# Reading the interface between a minibinder and a PqqA binding protein

The target, PqqA binding protein from Kluyvera intermedia: MKDNVIPAFRRGYRMQWEAAQDSHVVLYPEGMAKLNETAVAILELVDGKQDVAAIVATLDARFPDAGGVGDDVKEFLQSAIEQKWIQCREPE

The starting minibinder, 68 residues long: SLNFNVETMPAKEFLKQLLNDKEYVEELKKRGYTDKEIEEIKELLEKGLVTPRLYAEDGFPMFELYPQ

A model of the two together, with the target as the first chain:
């Protein structure tokens, strides 16, 4: 995954608070995915506007004791692409 | 390193749980469902006669039912 791609949620996929689960979830037509706090922190930054480098920089600043989170973030985003929650576009 | 945890649930299983949740059912009834309709939906799901597709109305999880 290149650092300059821009992730965005696919149509019909959304993150929301789900009271019945006491958790944030990704809701989609075929199901739901319950998210932990770390997954929520990444997906909150998926806005279709900023690239992966910017997302990683924001999370590195937020979690300075984690020792660089770029590989973890890219692994998660790649999994979300494989599950069709998100798609990436390349900049012009 | 960061630990990501994602637990998925198919729409059928999630809807079954929602229809047994008191607060969800009360809100669903406010949106026009009757107790009889809710029990019929539960039976259809249990028998595998419908496939639900989920969506949200202002963050409230809703569903459409499609015959198997």
């Amino acid at each position: 995954m290149k650092d300059n791609v821009i992730p965005a949620f696919r149509r019909g996929y959304r993150m929301q608070w789900e009271a019945a689960q006491d958790s944030h979830v990704v809701l989609y037509p075929e199901g739901m995915a319950k998210l932990n706090e770390t997954a929520v922190a990444i997906l909150e930054l998926v806005d279709g506007k900023q690239d992966v480098a910017a997302i990683v920089a924001t999370l590195d600043a937020r979690f300075p004791d984690a020792g660089g989170v770029g590989d973890d973030v890219k692994e998660f985003l790649q999994s979300a692409i494989e599950q069709k929650w998100i798609q990436c576009r390349e900049p012009e | 390193s960061l630990n990501f945890n994602v637990e998925t649930m198919p729409a059928k299983e999630f809807l079954k749980q929602l229809l047994n949740d008191k607060e969800y059912v009360e809100e669903l009834k406010k949106r026009g469902y009757t107790d009889k309709e809710i029990e019929e939906i539960k039976e259809l799901l249990e028998k595998g006669l419908v496939t639900p597709r989920l969506y949200a109305e202002d963050g409230f999880p809703m569903f459409e039912l499609y015959p198997q």

The site centers on target strands bearing R14, Q16, E18, L27 and M32 to K34, with a loop at P29 and E30. Alongside lie the target's helical T38, D72 and F76, and its loop residue W85. All structures and effects on binding here are computed, not measured.

Each candidate modifies the best design so far, called the reference. Residues belong to the binder unless marked as the target's.

## Around the target's E30 loop

A11, in the first helix, rests against target E30 and shares a backbone hydrogen bond with it. Does A11Y make this a better binder?

Prediction: No, a far worse one. No reliable bound arrangement emerges, probably because backbones this close leave little room for a ring.

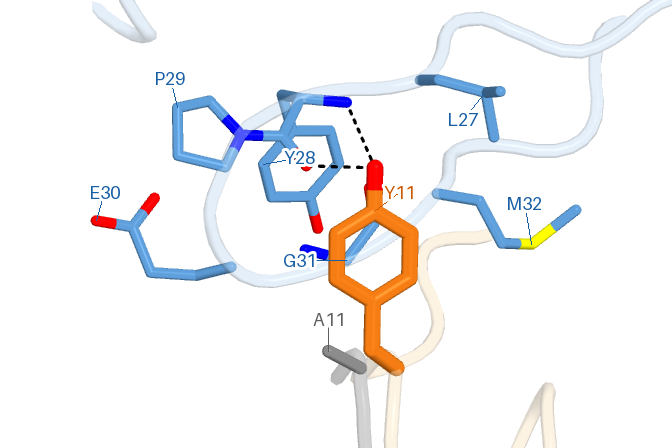
A11Y near target E30 and M32, with the old side chain gray, the new one orange and target residues blue. These views use one predicted model apiece and draw its polar contacts as dashes; the text goes by what most predictions agree on, which may be fewer bonds.

Besides that A11 contact, E7 pairs backbones with target K34, and A56 touches target R14. Imagine E7R/A11N/A56N: how would its affinity compare?

Prediction: Far lower, again without a dependable pose. Enlarging A11 is a suspect, but the three substitutions cannot be separated.

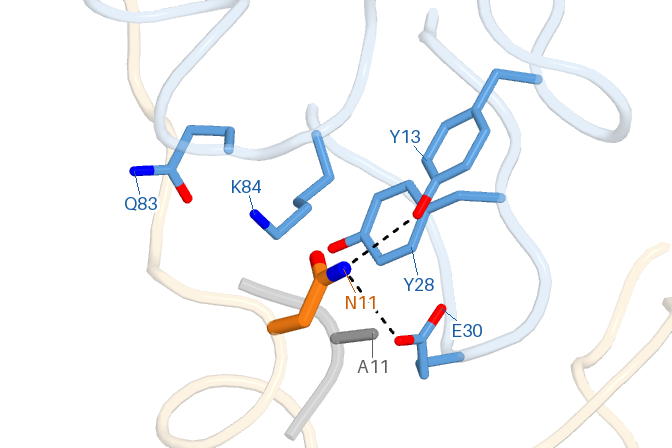
A11N near target Y28, E30 and Q83, with the old binder overlaid on the new pose.

P10 grazes target E30 and G31, while Q17 hydrogen-bonds to target Q21. Is P10S/Q17E tighter or looser than the reference?

Prediction: Tighter, and it becomes the reference. Both positions keep their contacts, while S1 and N5 lose backbone bonds to the target, so the contacts do not explain the gain.

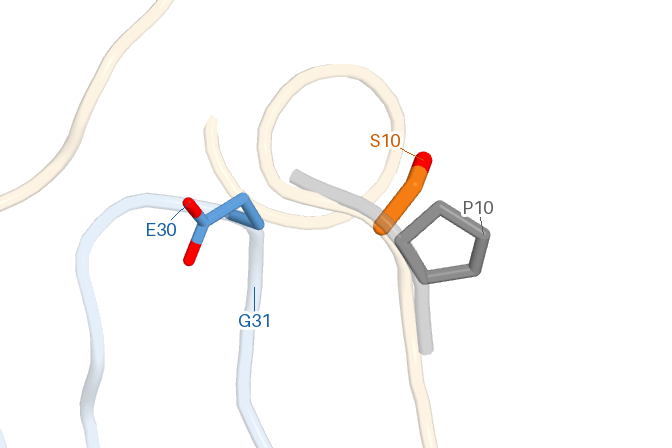
P10S beside target E30 and G31.

## Along the paired strands and beyond

T8, in the first strand, sits against target A33. Would switching to T8I improve our hit?

Prediction: No, a setback. Isoleucine only brushes target Y28, M32, A33 and Q83, suggesting that a larger, nonpolar side chain seats less well here.

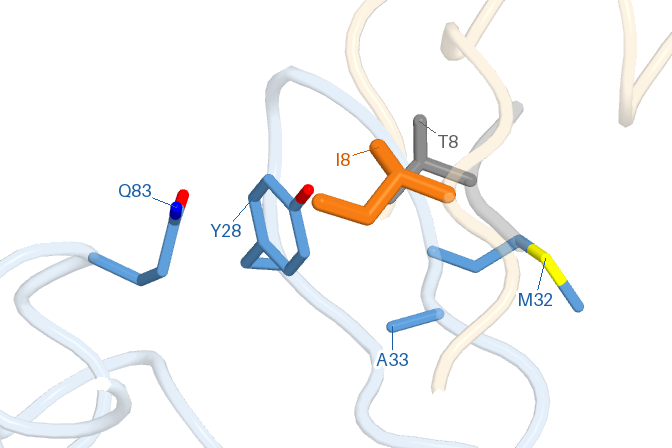
T8I among target Y28, M32, A33 and Q83.

Next door, M9 meets target M32 through both side chain and backbone. Does M9S make a better binder?

Prediction: No, it is about the same. Serine keeps both contacts, so methionine's length appears dispensable. Like every tie, this leaves the reference unchanged.

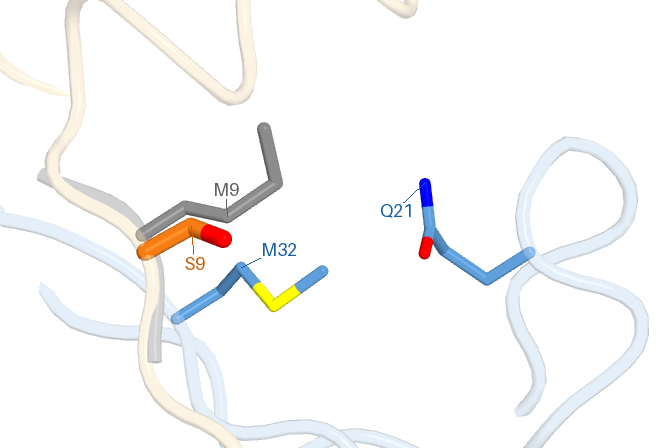
M9S near target Q21 and M32.

Return to T8 and its contact with target A33. How would affinity compare with T8F as the only change?

Prediction: Slightly lower. The ring keeps target A33 and reaches target Q83 and W85, but P61 loses target E18. Extra nonpolar contact here apparently brings no net benefit.

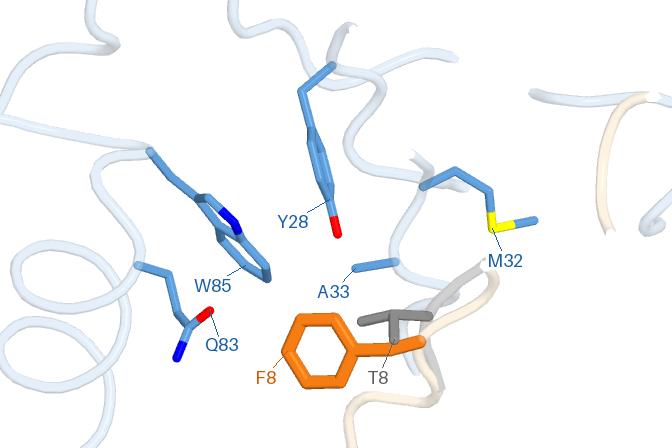
T8F with target A33, Q83 and W85.

E7 holds target K34 through a backbone hydrogen bond. Is E7L tighter or looser?

Prediction: Neither. Leucine preserves the bond, which suggests that strand pairing matters more here than a negative charge near the lysine.

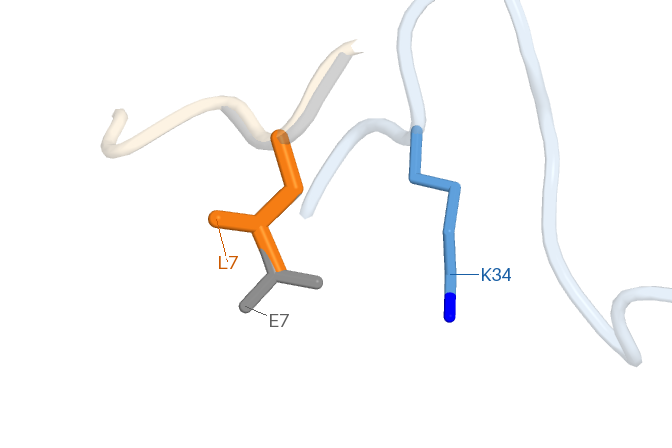
E7L beside target K34.

K16 and L44, in the first and third helices, make no lasting target contact. Would K16M/L44K improve our hit?

Prediction: No, a lateral change. Neither replacement engages the target, which probably explains the indifference.

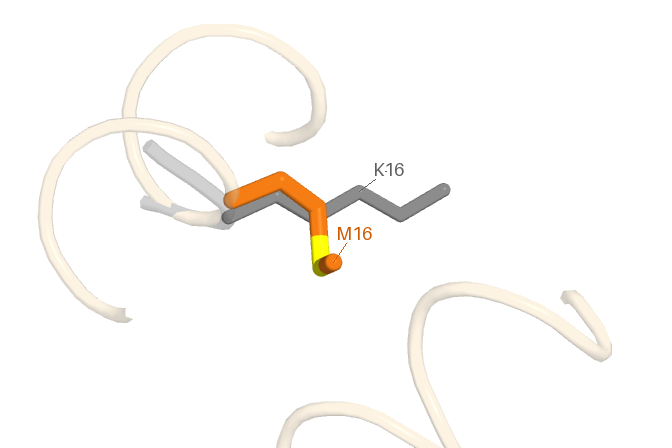
K16M, with no target residue close enough to draw.

## The second strand and the loops

L54, in the second strand, nestles against target L27, P29 and G31 and bonds to that proline's backbone. The backbone of loop residue G59 bonds to target Q16, and M9 pairs with target M32. Does M9A/L54K/G59Y make a better binder?

Prediction: No, a far worse one, with no trustworthy pose. Placing a charge in leucine's nonpolar seat is a plausible cause, though not an isolated one.

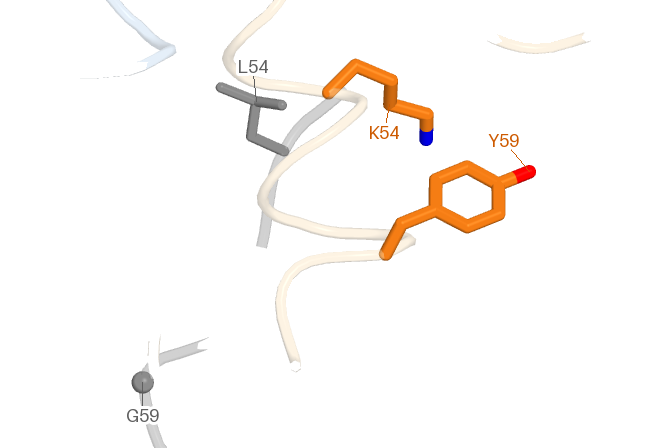
L54K and G59Y, with the old binder overlaid on the new pose and no target residue close enough to draw.

R53 touches target P29 and forms a salt bridge with target E30. The backbones of N3 and G59 bond to target N36 and Q16, respectively. Imagine N3S/R53M/G59T: where would its affinity fall?

Prediction: Roughly level with the reference. S3 bonds to target T38 instead, T59 keeps its bond, and M53 still touches target P29. The salt bridge seems expendable in this combination.

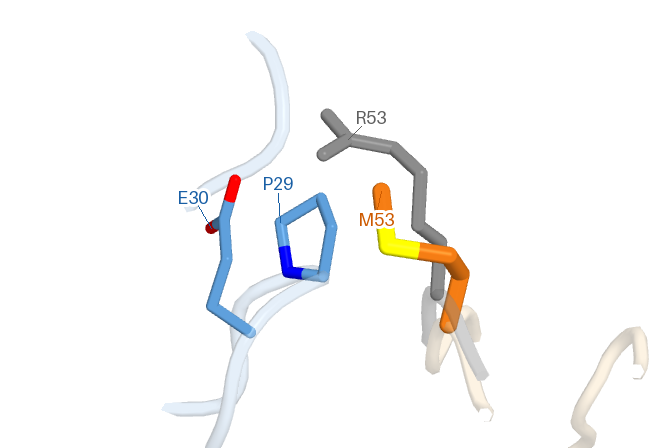
R53M beside target P29 and E30.

G59 offers target Q16 only its backbone. Is G59Y alone tighter or looser?

Prediction: Neither. Tyrosine retains the bond and also leans on target Q16. The earlier failure of M9A/L54K/G59Y therefore probably involves the other substitutions.

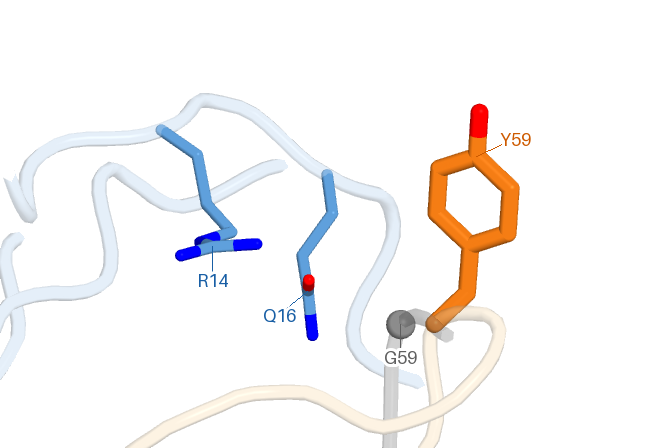
G59Y near target R14 and Q16.

In the N-terminal loop, L2 contacts target T38, V69 and D72. N3 and E7 make backbone bonds to target N36 and K34. Would L2Y/N3T/E7I improve our hit?

Prediction: No, a sideways move. Y2 still contacts target T38 and D72, T3 and I7 keep their bonds, and I7 adds packing against target K34. Backbone bonding may be what makes these positions forgiving.

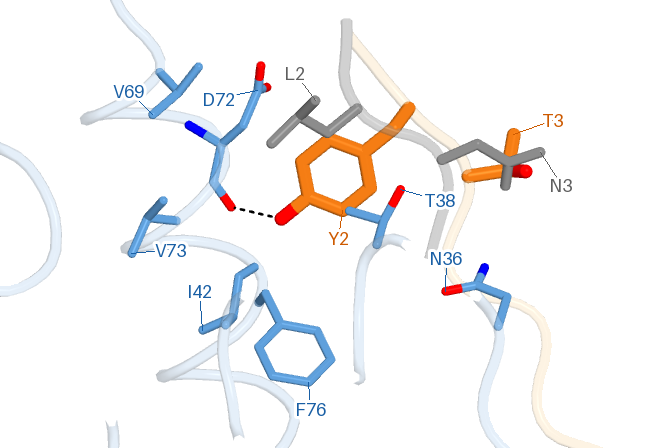
L2Y and N3T near target N36, T38 and D72.

## The target's R14 strand and helical flank

A56 touches target R14. In the third strand, P61 touches target E18, while E64 has no persistent partner. Does A56F/P61T/E64D make a better binder?

Prediction: Yes, and it becomes the reference. T61 hydrogen-bonds to target Q16 and E18, both it and F56 reach target L27, and G59 loses its bond. D64 stays unengaged. Threonine's hydroxyl, which proline lacks, may help, but this candidate cannot assign credit.

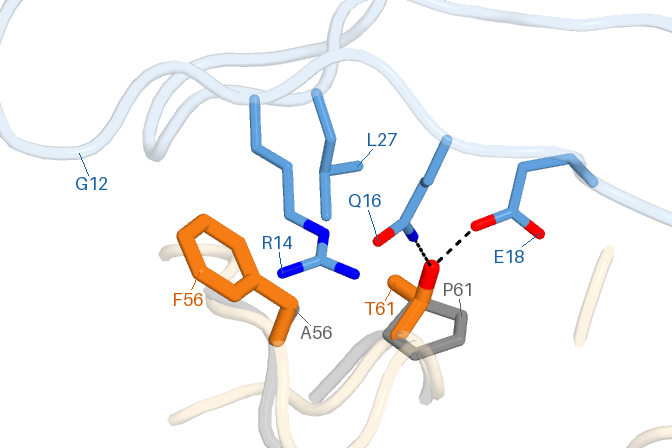
A56F and P61T with target R14, Q16, E18 and L27.

Loop residue V6 lies against target W85, and L54 against target L27, P29 and G31. How would the affinity of V6Y/L54V compare?

Prediction: Slightly lower. Y6 spreads over target A33, L35, F76, Q83 and W85 and bonds to target S79. However, V54 loses target G31, and T61 loses target Q16 and L27. These losses may outweigh tyrosine's gains.

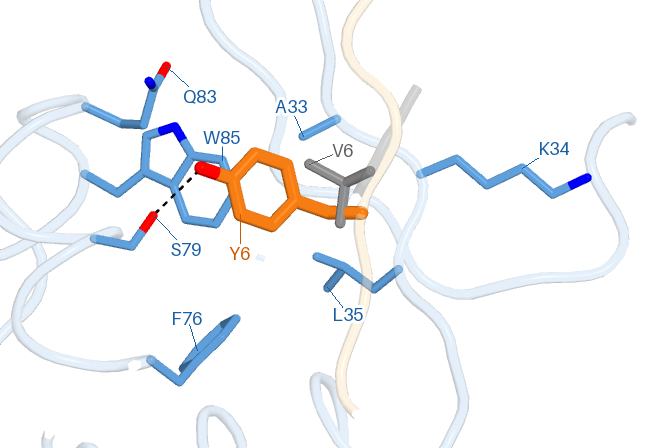
V6Y among target L35, F76, S79 and W85.

F4 now rests on target E75 and F76, and F56 on target R14 and L27. Is F4K/F56D tighter or looser?

Prediction: Neither. K4 merely skims target N36, L2 shifts onto target F76, and D56 forms a salt bridge with target R14. Gains and losses may cancel, or neither ring may contribute much.

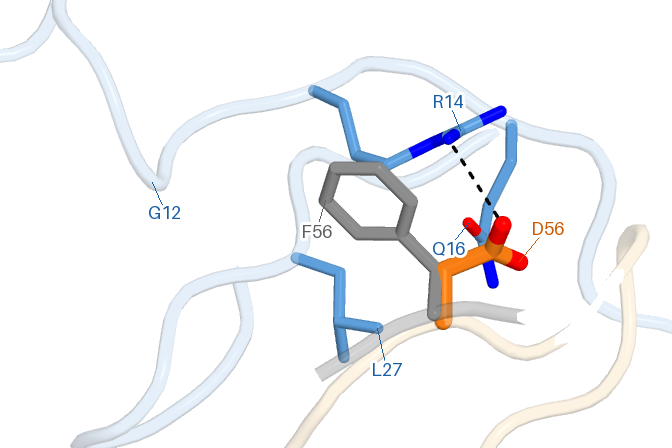
F56D near target R14, Q16 and L27.

S1 hydrogen-bonds to target D72, F4 covers target E75 and F76, and M9 pairs with target M32. Would S1K/F4R/M9Y improve our hit?

Prediction: No, a large setback. K1 and R4 hardly engage, L2 leaves target T38 and D72, and N3 loses its bond, while Y9 stays paired. The two added positive charges may displace the N-terminal loop, although F4K/F56D shifts it without a net penalty.

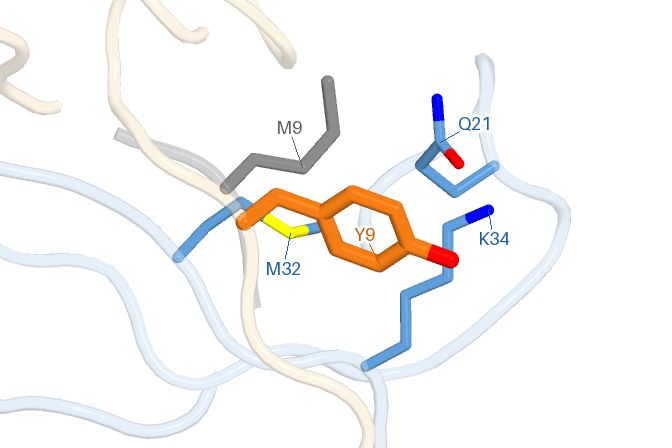
M9Y, one of three substitutions, near target Q21, M32 and K34.

F56 spans target R14 and L27. Does restoring alanine with F56A make a better binder?

Prediction: Yes, slightly, and it becomes the reference. A56 keeps only target R14, and V6 loses target W85, so the contacts offer no explanation. The ring's dispensability does point to P61T/E64D as the source of the earlier gain.

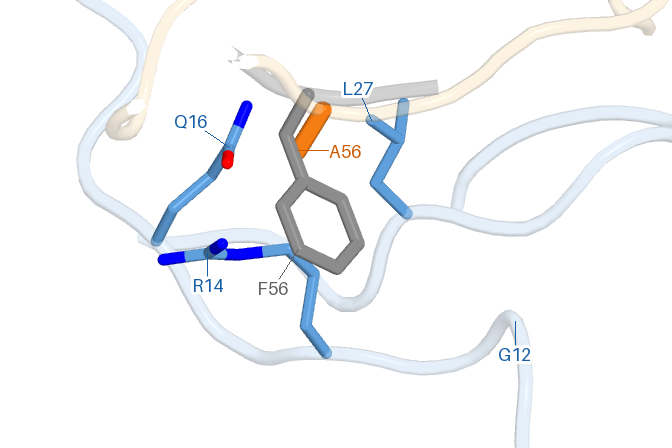
F56A near target R14 and L27.

M9 still pairs with target M32. Imagine M9Y by itself: how would affinity compare?

Prediction: Roughly unchanged. Tyrosine preserves the pairing and adds contact with target K34. The large loss with S1K/F4R/M9Y thus probably involves its N-terminal substitutions.

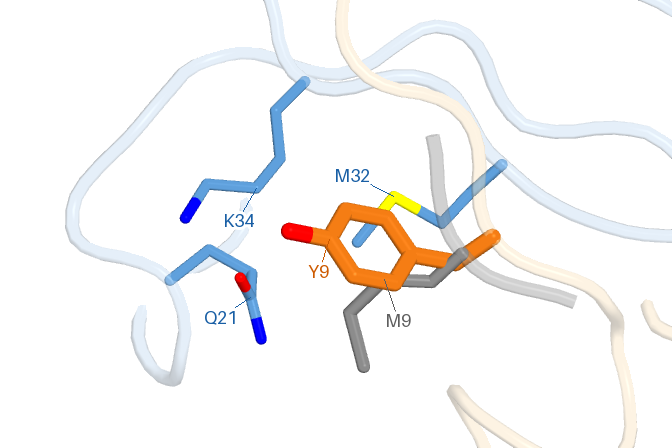
M9Y alone, near target Q21, M32 and K34.

A56 touches target R14, while T61 bonds to target Q16 and E18 and rests on target L27. Is A56L/T61Q tighter or looser?

Prediction: Far looser. L56 keeps target R14, but Q61 loses both hydrogen bonds, and L54 loses target L27. Since even phenylalanine costs little at position 56, the likelier cause is that glutamine is too long for threonine's place.

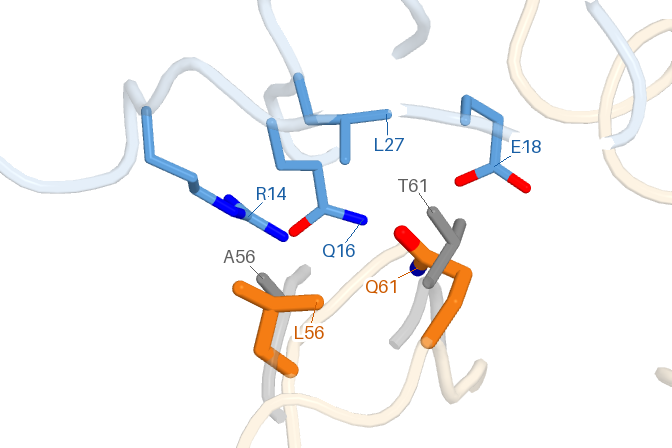
T61Q and A56L with target R14, Q16, E18 and L27.

## What this target asks of a binder

The best design carries P10S/Q17E/P61T/E64D and is predicted to bind far better than the start, with a confidently modelled interface.

Its sequence: SLNFNVETMSAKEFLKELLNDKEYVEELKKRGYTDKEIEEIKELLEKGLVTPRLYAEDGFTMFDLYPQ

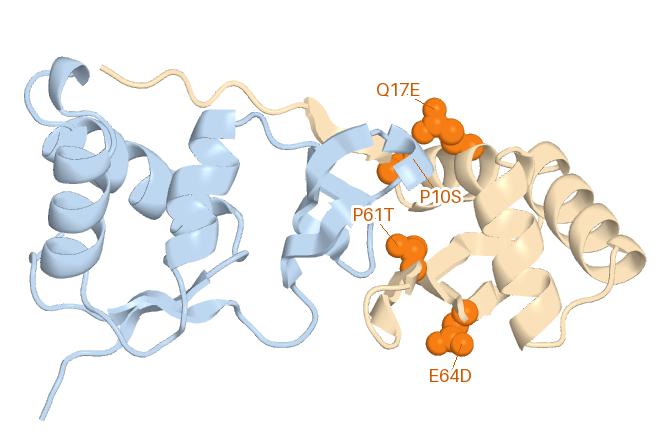
The final complex, with the target pale blue, the binder pale orange and side chains that differ from the start as orange spheres.

The predictions favor a binder that pairs its backbone with target K34, M32, E30 and P29, through positions 7, 9, 11 and 54. Side chains at 7 and 9 can vary considerably, whereas threonine is preferred at 8 and small alanine at 11. Leucine appears to suit 54, although it is never changed alone. F14 lies against target E18, Q21, L27 and M32, but its importance is untested.

They also favor threonine at 61, whose short polar side chain reaches target Q16 and E18, with alanine sufficient at 56. The benefit of T61 is not separated from that of D64, and S10 and E17 are likewise supported only as a pair.

The modelled losses argue against bulk at 11 and larger nonpolar residues at 8. Less directly, they argue against lysine at 54, glutamine at 61 and positive charges at both 1 and 4. Added contact alone, as with aromatic rings at 8, 9, 56 or 59, brings no predicted gain in affinity.